Mutating a minibinder against the putative phosphatase YcdX

The target was the putative phosphatase YcdX, or possibly a single domain of it. Its site consisted mostly of loops, which carried His16, Met45, Lys46, Asn47, Ala107, Pro108, Gly109, Pro136, Arg137, Pro139, Gly166 and Phe168, while Ile103 and Pro104 lay in a helical segment. All structures and binding outcomes here came from computer-generated models of the interface, and none was measured.

Target sequence: MKILADTHTHCIASGHAYSTIQENIRAAAEKGLEFIALTDHAPAMKNTTSHAYFANLHVIDDALFGVRVLKGVELNITDFDGNIDLDEQLLSKLDISIASLHIPCIAPGTERENTRACIGAMENPWVDILGHPGDPRYPLDYEEIFNAARRTGTLLEINNASLVPGGFRAGSDENIKRILRMAMKEDAPVVVGSDAHFYTGIGDIYYVERLMEEVGFPDELVLNTNPESLLCALKRNKGEKRDENPLL

Starting binder, 67 residues: MSAVEQAEEMVERLGSRMSREDADQLFSEMRDADRNGDPAFGARTFVRFHEKFAESDADWLLLIPAI

Backbone model:
Amino acid sequence: MKILADTHTHCIASGHAYSTIQENIRAAAEKGLEFIALTDHAPAMKNTTSHAYFANLHVIDDALFGVRVLKGVELNITDFDGNIDLDEQLLSKLDISIASLHIPCIAPGTERENTRACIGAMENPWVDILGHPGDPRYPLDYEEIFNAARRTGTLLEINNASLVPGGFRAGSDENIKRILRMAMKEDAPVVVGSDAHFYTGIGDIYYVERLMEEVGFPDELVLNTNPESLLCALKRNKGEKRDENPLL
Amino acid sequence: MSAVEQAEEMVERLGSRMSREDADQLFSEMRDADRNGDPAFGARTFVRFHEKFAESDADWLLLIPAI
């Protein structure tokens, strides 16, 4: 599988990532990506970004080194109603958004509570992607999650960092296989992300590829293989015509 | 990283603030999380003890591996 887009990347603004934006974009160019999304952690996570960081992302070139640069965010889900840590004023100005459960921002609840948190976030029209579902520290009803993602037009992320052997989301592989099997059955597309915290990891989906080969998941259902299809599939871009959206 | 290994790191950094009883409870719960294959329970235990004993921004660093 050859991806042409990485939708989940971190730079030094995320506080525990170590590359500049320029280094990440250059790494994307060297990997032959057509676009990279800048998706640093939103402010509810301590020692990361501020609101000002997202308010001024437009100063970054829309393309560099032949790579399109999407201005985005990885939002933190902060409660079991699915509230997030940037408002519509900021989110509507971005190109792409991910919403994720993170231990420092919301303690794991019951399966019902965690599922409600994810669905609440997916109800937000400015949340395009549900980040790294499958973390066994947050039990989820995966059938409800999948059905809600389809209903709301939210994309489910298959995250490479969740599949690193011995990593902090160890055990995600069984849950991600459940998501992939439902997506295959329903002919539903998914998005993949590296979740890179250093530029050498940009575009690295090695463990995602291994898992997708194991389940026989078709490349055609991975939106990252077709950047135009990925951009059109983002919830914020649905209902727009290509000639009305400069990113399409 | 196992739940017990996470408890070891917390005690290394925060253990001087814990009674013997608190430390024993932390390890008991984290051993149960590992034994039962219950990472959600392990994560809830970790957050609860971190909230109880963390006092500084440096103590927040214990949460980095959990991200």

The starting binder met the site with its third and fourth helices and its last residue. On helix 3, Pro39, Ala40 and Ala43 lay against target Arg137, with Pro136, Pro139 and Pro108 as their respective further partners. Binder Arg44 rested on target Pro108 and hydrogen bonded to the backbone of Gly109, and binder Val47 touched target Ala107.

On helix 4, Trp60 met target Lys46, Leu63 met target Pro104, and Ile64 met target His16. Binder Ala66 touched target Ile103 and made a backbone hydrogen bond to Arg137. The terminal Ile67 lay against target Met45 and Pro104, with its backbone bonded to Arg169.

1. Leu63→Glu, on helix 4, was expected to reduce affinity relative to the starting binder. Leucine had rested against target Pro104, whereas glutamate only grazed it. A proline ring offers a nonpolar surface and no hydrogen bond donor, so it was probably a poor neighbor for a carboxylate. The starting binder remained the best design so far.

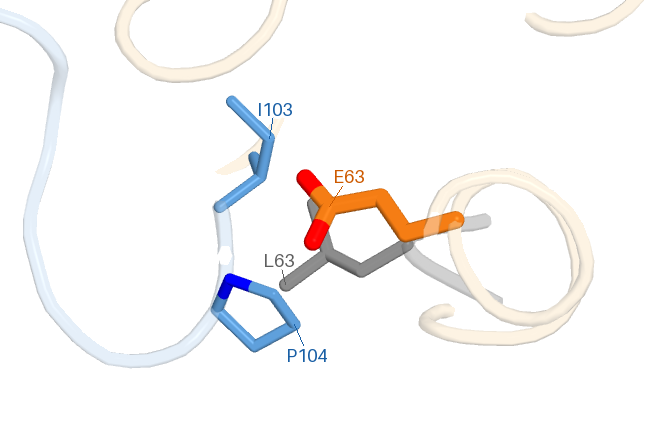
Leu63→Glu beside target Ile103 and Pro104, with the old side chain in gray, the new one in orange and the target's residues in blue. Each close-up shows one of several predicted models, with close polar atoms joined by dashes; some don't hold up in repeat predictions, and the text doesn't count them.

2. Glu9→Arg together with Ala66→Leu was computed to be favorable. Position 9, on helix 1, had no lasting contact with the target in either form. Leu66, on helix 4, kept alanine's contact with target Ile103 and its backbone hydrogen bond to Arg137. Elsewhere, binder Trp60 gained target Asn47, and binder Ile67 lost its bond to Arg169. The larger leucine may have covered Ile103 more fully, but the charge reversal at position 9 could also have contributed. Both mutations were carried forward.

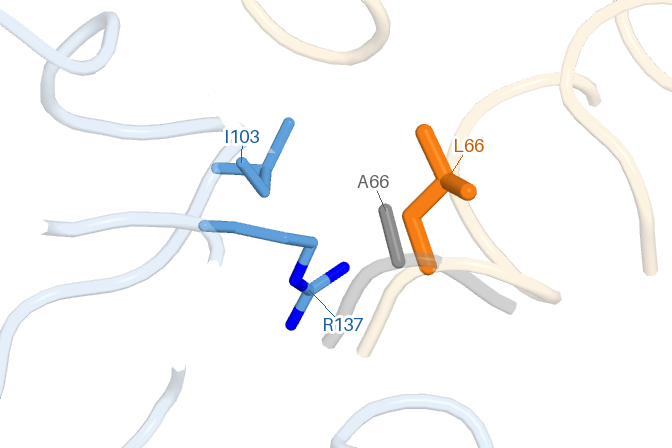
Ala66→Leu with target Ile103 and Arg137.

3. Leu66→Glu was predicted to be harmful. Glutamate retained both of leucine's contacts and added a salt bridge with target Arg137. Binder Trp60 traded target Asn47 for Met45, and the bond from Ile67 to Arg169 returned. The contacts alone did not explain the decline. One possibility was that stripping water from a carboxylate beside the nonpolar Ile103 cost more than the salt bridge repaid. Leu66 stayed.

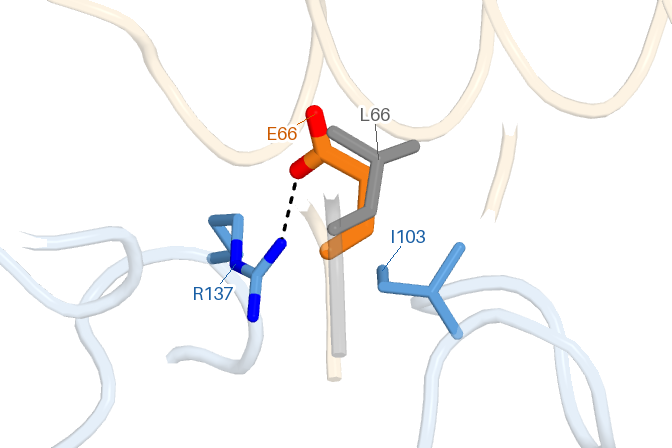
Leu66→Glu next to target Ile103 and Arg137.

4. Combining Ala40→Leu with Leu66→Ile was predicted to be severely damaging. Ala40, on helix 3, had fitted against target Arg137 and Pro139, and Leu66 against Ile103 and Arg137. The mutant could not be placed reliably on the target, so no new contacts could be read. Leucine may have crowded position 40, or the β-branched isoleucine may have suited the end of helix 4 poorly. Neither mutation was kept.

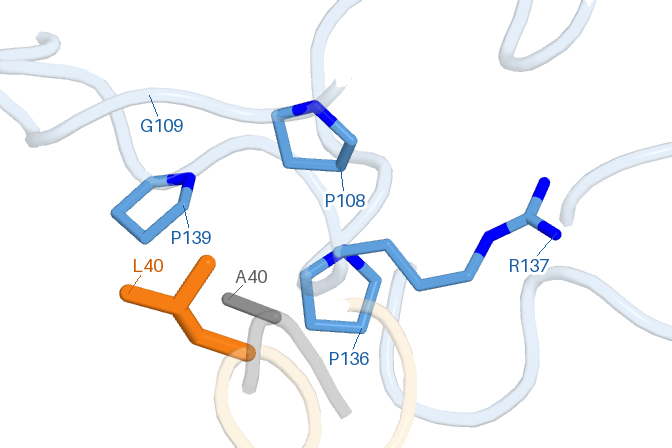
Ala40→Leu among target Pro108, Gly109, Pro136, Arg137 and Pro139.

5. The mutant carrying Ala43→Asp and Leu66→Tyr was expected to reduce affinity sharply. Its position on the target was also too uncertain to interpret. Ala43 had sat against target Pro108 and Arg137, where aspartate would bring a charge up to a proline ring, and aspartate also tends to weaken helices. Tyrosine would need more room than leucine beside target Ile103 and Arg137. Either mutation could have been responsible, and both were dropped.

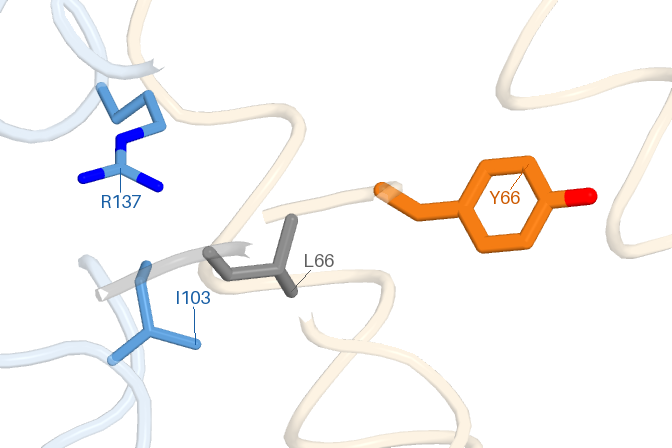
Leu66→Tyr near target Ile103 and Arg137, with the mutant laid onto the earlier design's pose.

6. Leu63→Glu, now made in the binder carrying Arg9 and Leu66, was computed to be unfavorable. This time glutamate stayed against target Pro104, as leucine had, and binder Ile67 regained its backbone bond to Arg169. The mutation had thus fared worse whether or not it kept the contact, which suggested that the trouble lay in putting a charge on this nonpolar patch. Leu63 was retained.

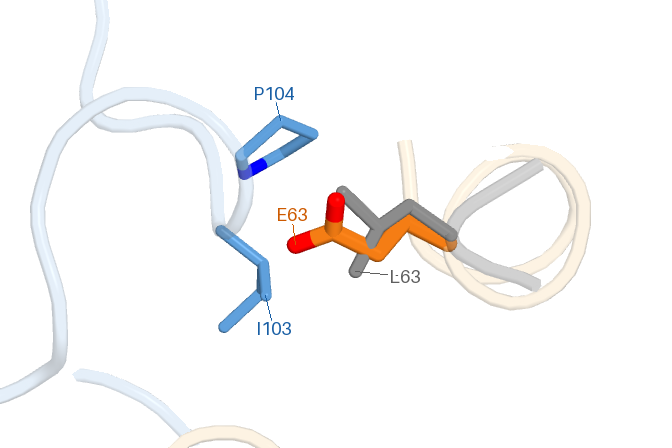
Leu63→Glu alongside target Ile103 and Pro104.

7. Trp60→Glu and Ile64→Arg, both on helix 4, were together predicted to be very harmful. Tryptophan had covered target Lys46 and Asn47, while glutamate reached only Lys46 and formed a salt bridge with it. Arg64 lay against target His16, as isoleucine had. Binder Pro65 gained target Phe168, and the bond from Ile67 to Arg169 reappeared. Replacing two hydrophobic side chains with charged ones probably sacrificed buried surface, although their separate effects were unknown. The best design so far was unchanged.

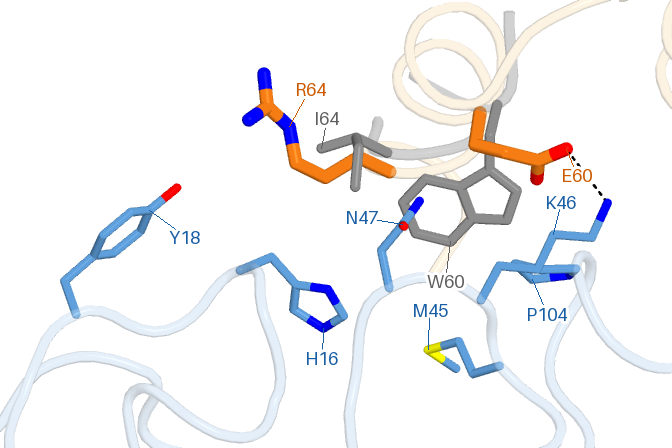
Trp60→Glu and Ile64→Arg with target His16, Tyr18, Met45, Lys46, Asn47 and Pro104.

8. Glu21→Ala with Phe41→Ala was expected to enhance affinity. Neither position 21, on helix 2, nor position 41, on helix 3, touched the target consistently before or after, so the contacts offered no explanation. Alanine favors helices, and an indirect effect on the binder's fold was possible. The pair was carried forward, with no way to divide the credit.

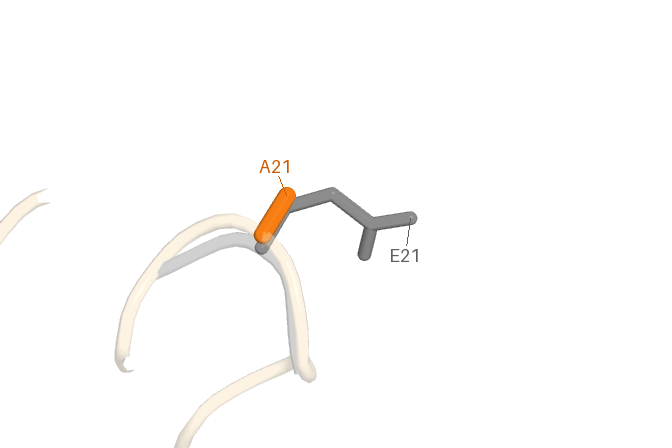
Glu21→Ala, with no target residue close enough to be drawn.

9. A large loss of affinity was predicted for Asp57→Tyr with Leu66→Pro. In the best design so far, Asp57 on helix 4 formed a salt bridge with target Lys46. Tyrosine gave that up and lay against Asn47. Pro66 lost target Ile103 and the backbone bond to Arg137, and only brushed Phe168. Binder Ile67 came away from target His16, Met45 and Pro104, while Trp60 gained Met45 and Pro65 gained Phe168. Proline restricts the backbone and may have redirected the end of the chain, but the lost salt bridge could also have mattered. Both mutations were discarded.

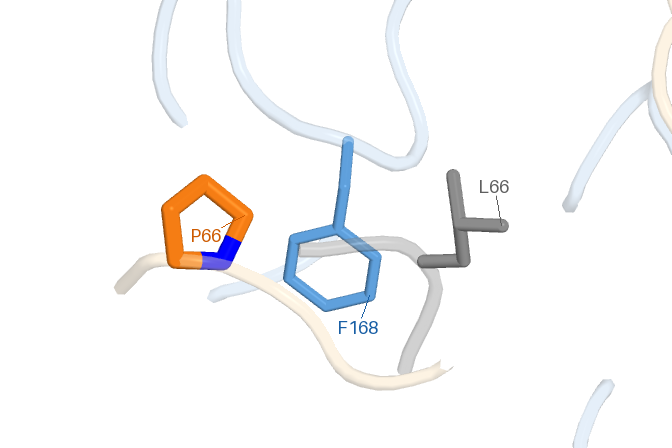
Leu66→Pro near target Phe168, with the old binder laid onto the new pose.

10. Ala40→Leu paired with Leu63→Ile was computed to be unfavorable. Leu40 kept target Pro139 but exchanged Arg137 for Pro108, and Ile63 stayed on Pro104. Binder Ala43 lost target Pro108, the hydrogen bond from Arg44 moved from the backbone of Gly109 to that of Pro108, and Trp60 traded Asn47 for Met45. The shifts along helix 3 suggested that leucine was too bulky for the original fit, though neither this mutant nor mutant 4 tested it alone. Ala40 and Leu63 stayed.

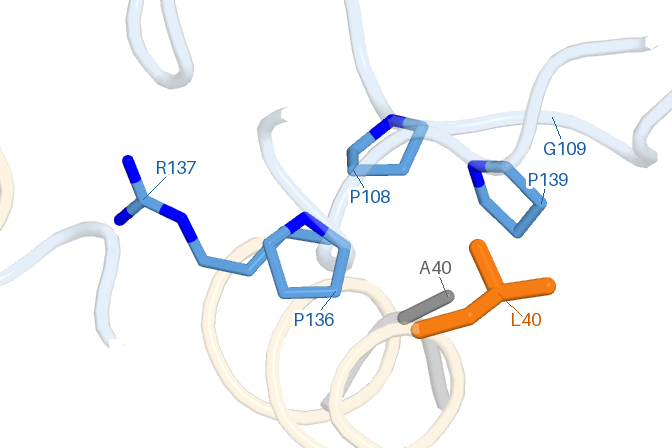
Ala40→Leu surrounded by target Pro108, Gly109, Pro136, Arg137 and Pro139.

11. Asp57→Pro was predicted to be damaging. The salt bridge with target Lys46 disappeared, and proline made only glancing contact with Asn47. Binder Met1, Pro65 and Leu66 all picked up target Phe168, apparently without making up the loss. This single mutation supported a role for the charge pair, although proline may also have disturbed helix 4. Asp57 was kept.

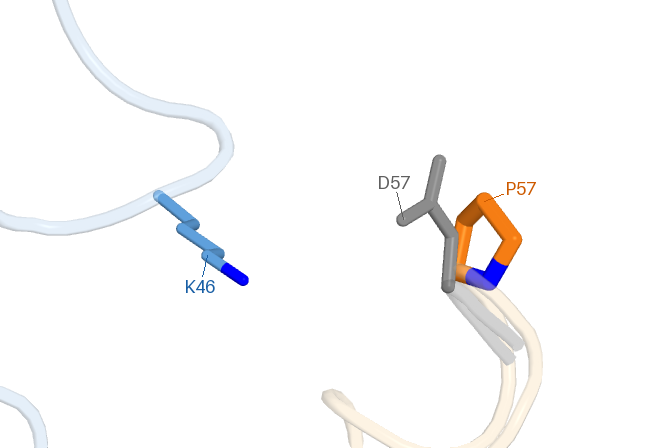
Asp57→Pro beside target Lys46.

12. Leu63→Tyr was predicted to be highly advantageous. Leucine had reached only target Pro104, whereas tyrosine spanned both Ile103 and Pro104. Binder Leu66 gave up Ile103, Ala43 lost Arg137, and Trp60 moved from Asn47 to Met45. Aromatic rings stack well on proline, and the broad ring probably covered this nonpolar patch better than leucine. That reading also fitted the poor predictions for glutamate here. The mutant became the best design so far.

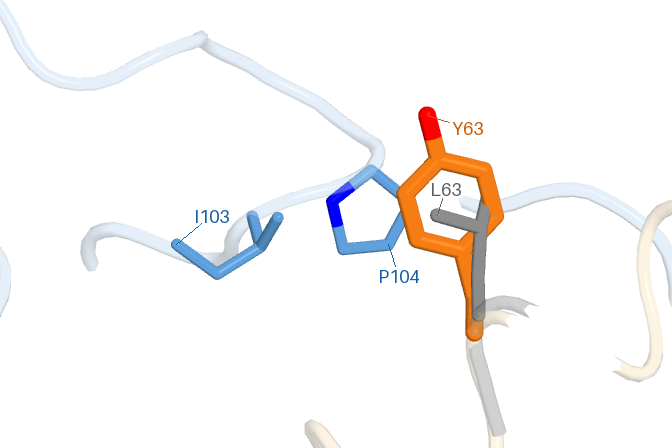
Leu63→Tyr against target Ile103 and Pro104.

13. Pro39→Val with Leu66→Glu was computed to be strongly unfavorable. Val39, on helix 3, touched target Pro136 and Arg137 just as proline had, and binder Ala43 regained Arg137. Glu66 lost the backbone bond to Arg137 and held no lasting contact, lacking even the salt bridge seen in mutant 3. Glutamate had already fared worse there on its own, making it a likely contributor, but the rigid proline may also have helped shape helix 3. Neither mutation was adopted.

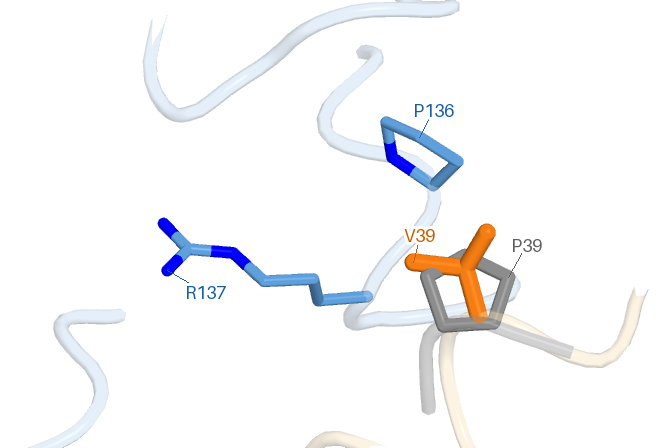
Pro39→Val with target Pro136 and Arg137.

14. Trp60→Phe was predicted to be tolerated, with essentially no change in affinity. Tryptophan had by then been touching target Met45, Lys46 and Pro104. Phenylalanine kept the last two, and binder Ala43 regained target Arg137. The smaller ring seemed sufficient to cover the proline and the aliphatic part of the lysine. With no clear gain, Trp60 stayed.

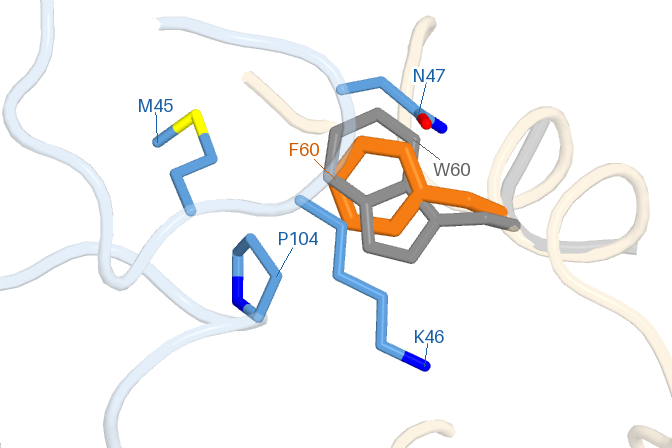
Trp60→Phe amid target Met45, Lys46, Asn47 and Pro104.

15. Glu55→Thr together with Trp60→Phe was predicted to be harmless but no improvement. Position 55, in the loop before helix 4, made no regular target contact as either residue. Phe60 again kept target Lys46 and Pro104 and lost Met45, while binder Ala43 gained Ile103 and Arg137. Comparison with mutant 14 suggested that threonine made little difference. Neither mutation was carried forward.

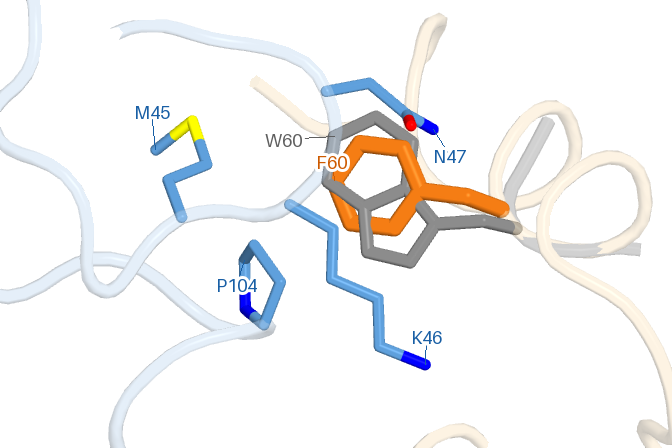
Trp60→Phe with target Met45, Lys46, Asn47 and Pro104.

16. His50→Tyr was expected to leave affinity about the same. Neither side chain at this helix 3 position engaged the target steadily, so the new ring probably had nothing there to cover. His50 was retained.

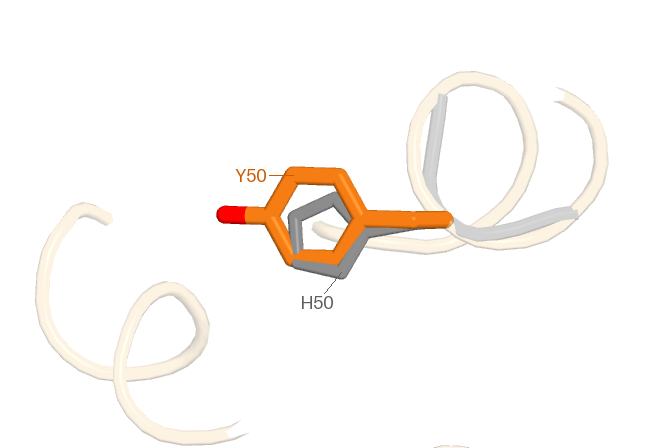
His50→Tyr, with no target residue near enough to be drawn.

The best design overall was mutant 12, which carried Glu9→Arg, Glu21→Ala, Phe41→Ala, Leu63→Tyr and Ala66→Leu. Its interface was modelled with confidence, and it was predicted to bind far better than the starting binder.

Final binder: MSAVEQAERMVERLGSRMSRADADQLFSEMRDADRNGDPAAGARTFVRFHEKFAESDADWLLYIPLI

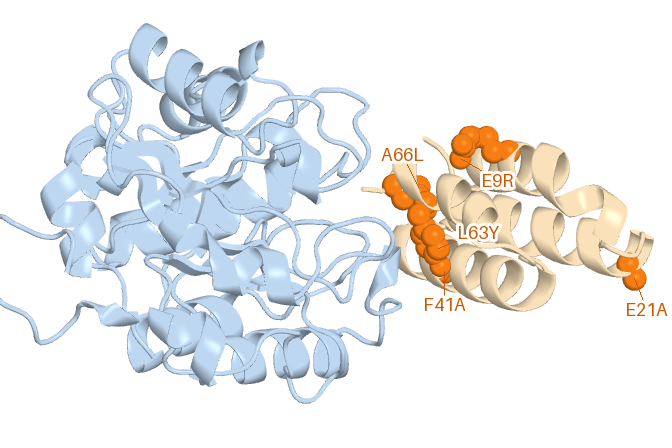
The whole final complex, with the target in pale blue, the binder in pale orange and the side chains that differ from the start as orange spheres.

For this target, the predictions favored a largely nonpolar face on helix 4, above all tyrosine at binder position 63 across target Ile103 and Pro104. Position 60 accepted either tryptophan or phenylalanine against target Lys46 and Pro104, and position 57 did best as aspartate, paired with Lys46. Leucine was the preferred residue at 66, with its backbone bonded to target Arg137. Binder Ile64 and Ile67 completed the face over target His16, Met45 and Pro104, though neither was varied alone.

On helix 3, the favored designs kept compact Pro39, Ala40 and Ala43 against the target's proline-rich loops, on the evidence of paired mutations only. Binder Arg44, bonded to the backbone of target Gly109, and Val47, against target Ala107, went untested.

The predictions argued against glutamate at binder positions 63 and 66 and proline at 57. Less certainly, they disfavored bulk at 40, aspartate at 43, charges at 60 and 64, and isoleucine, tyrosine or proline at 66. Both mutants that gained a salt bridge at the expense of a hydrophobic side chain were predicted to bind less well.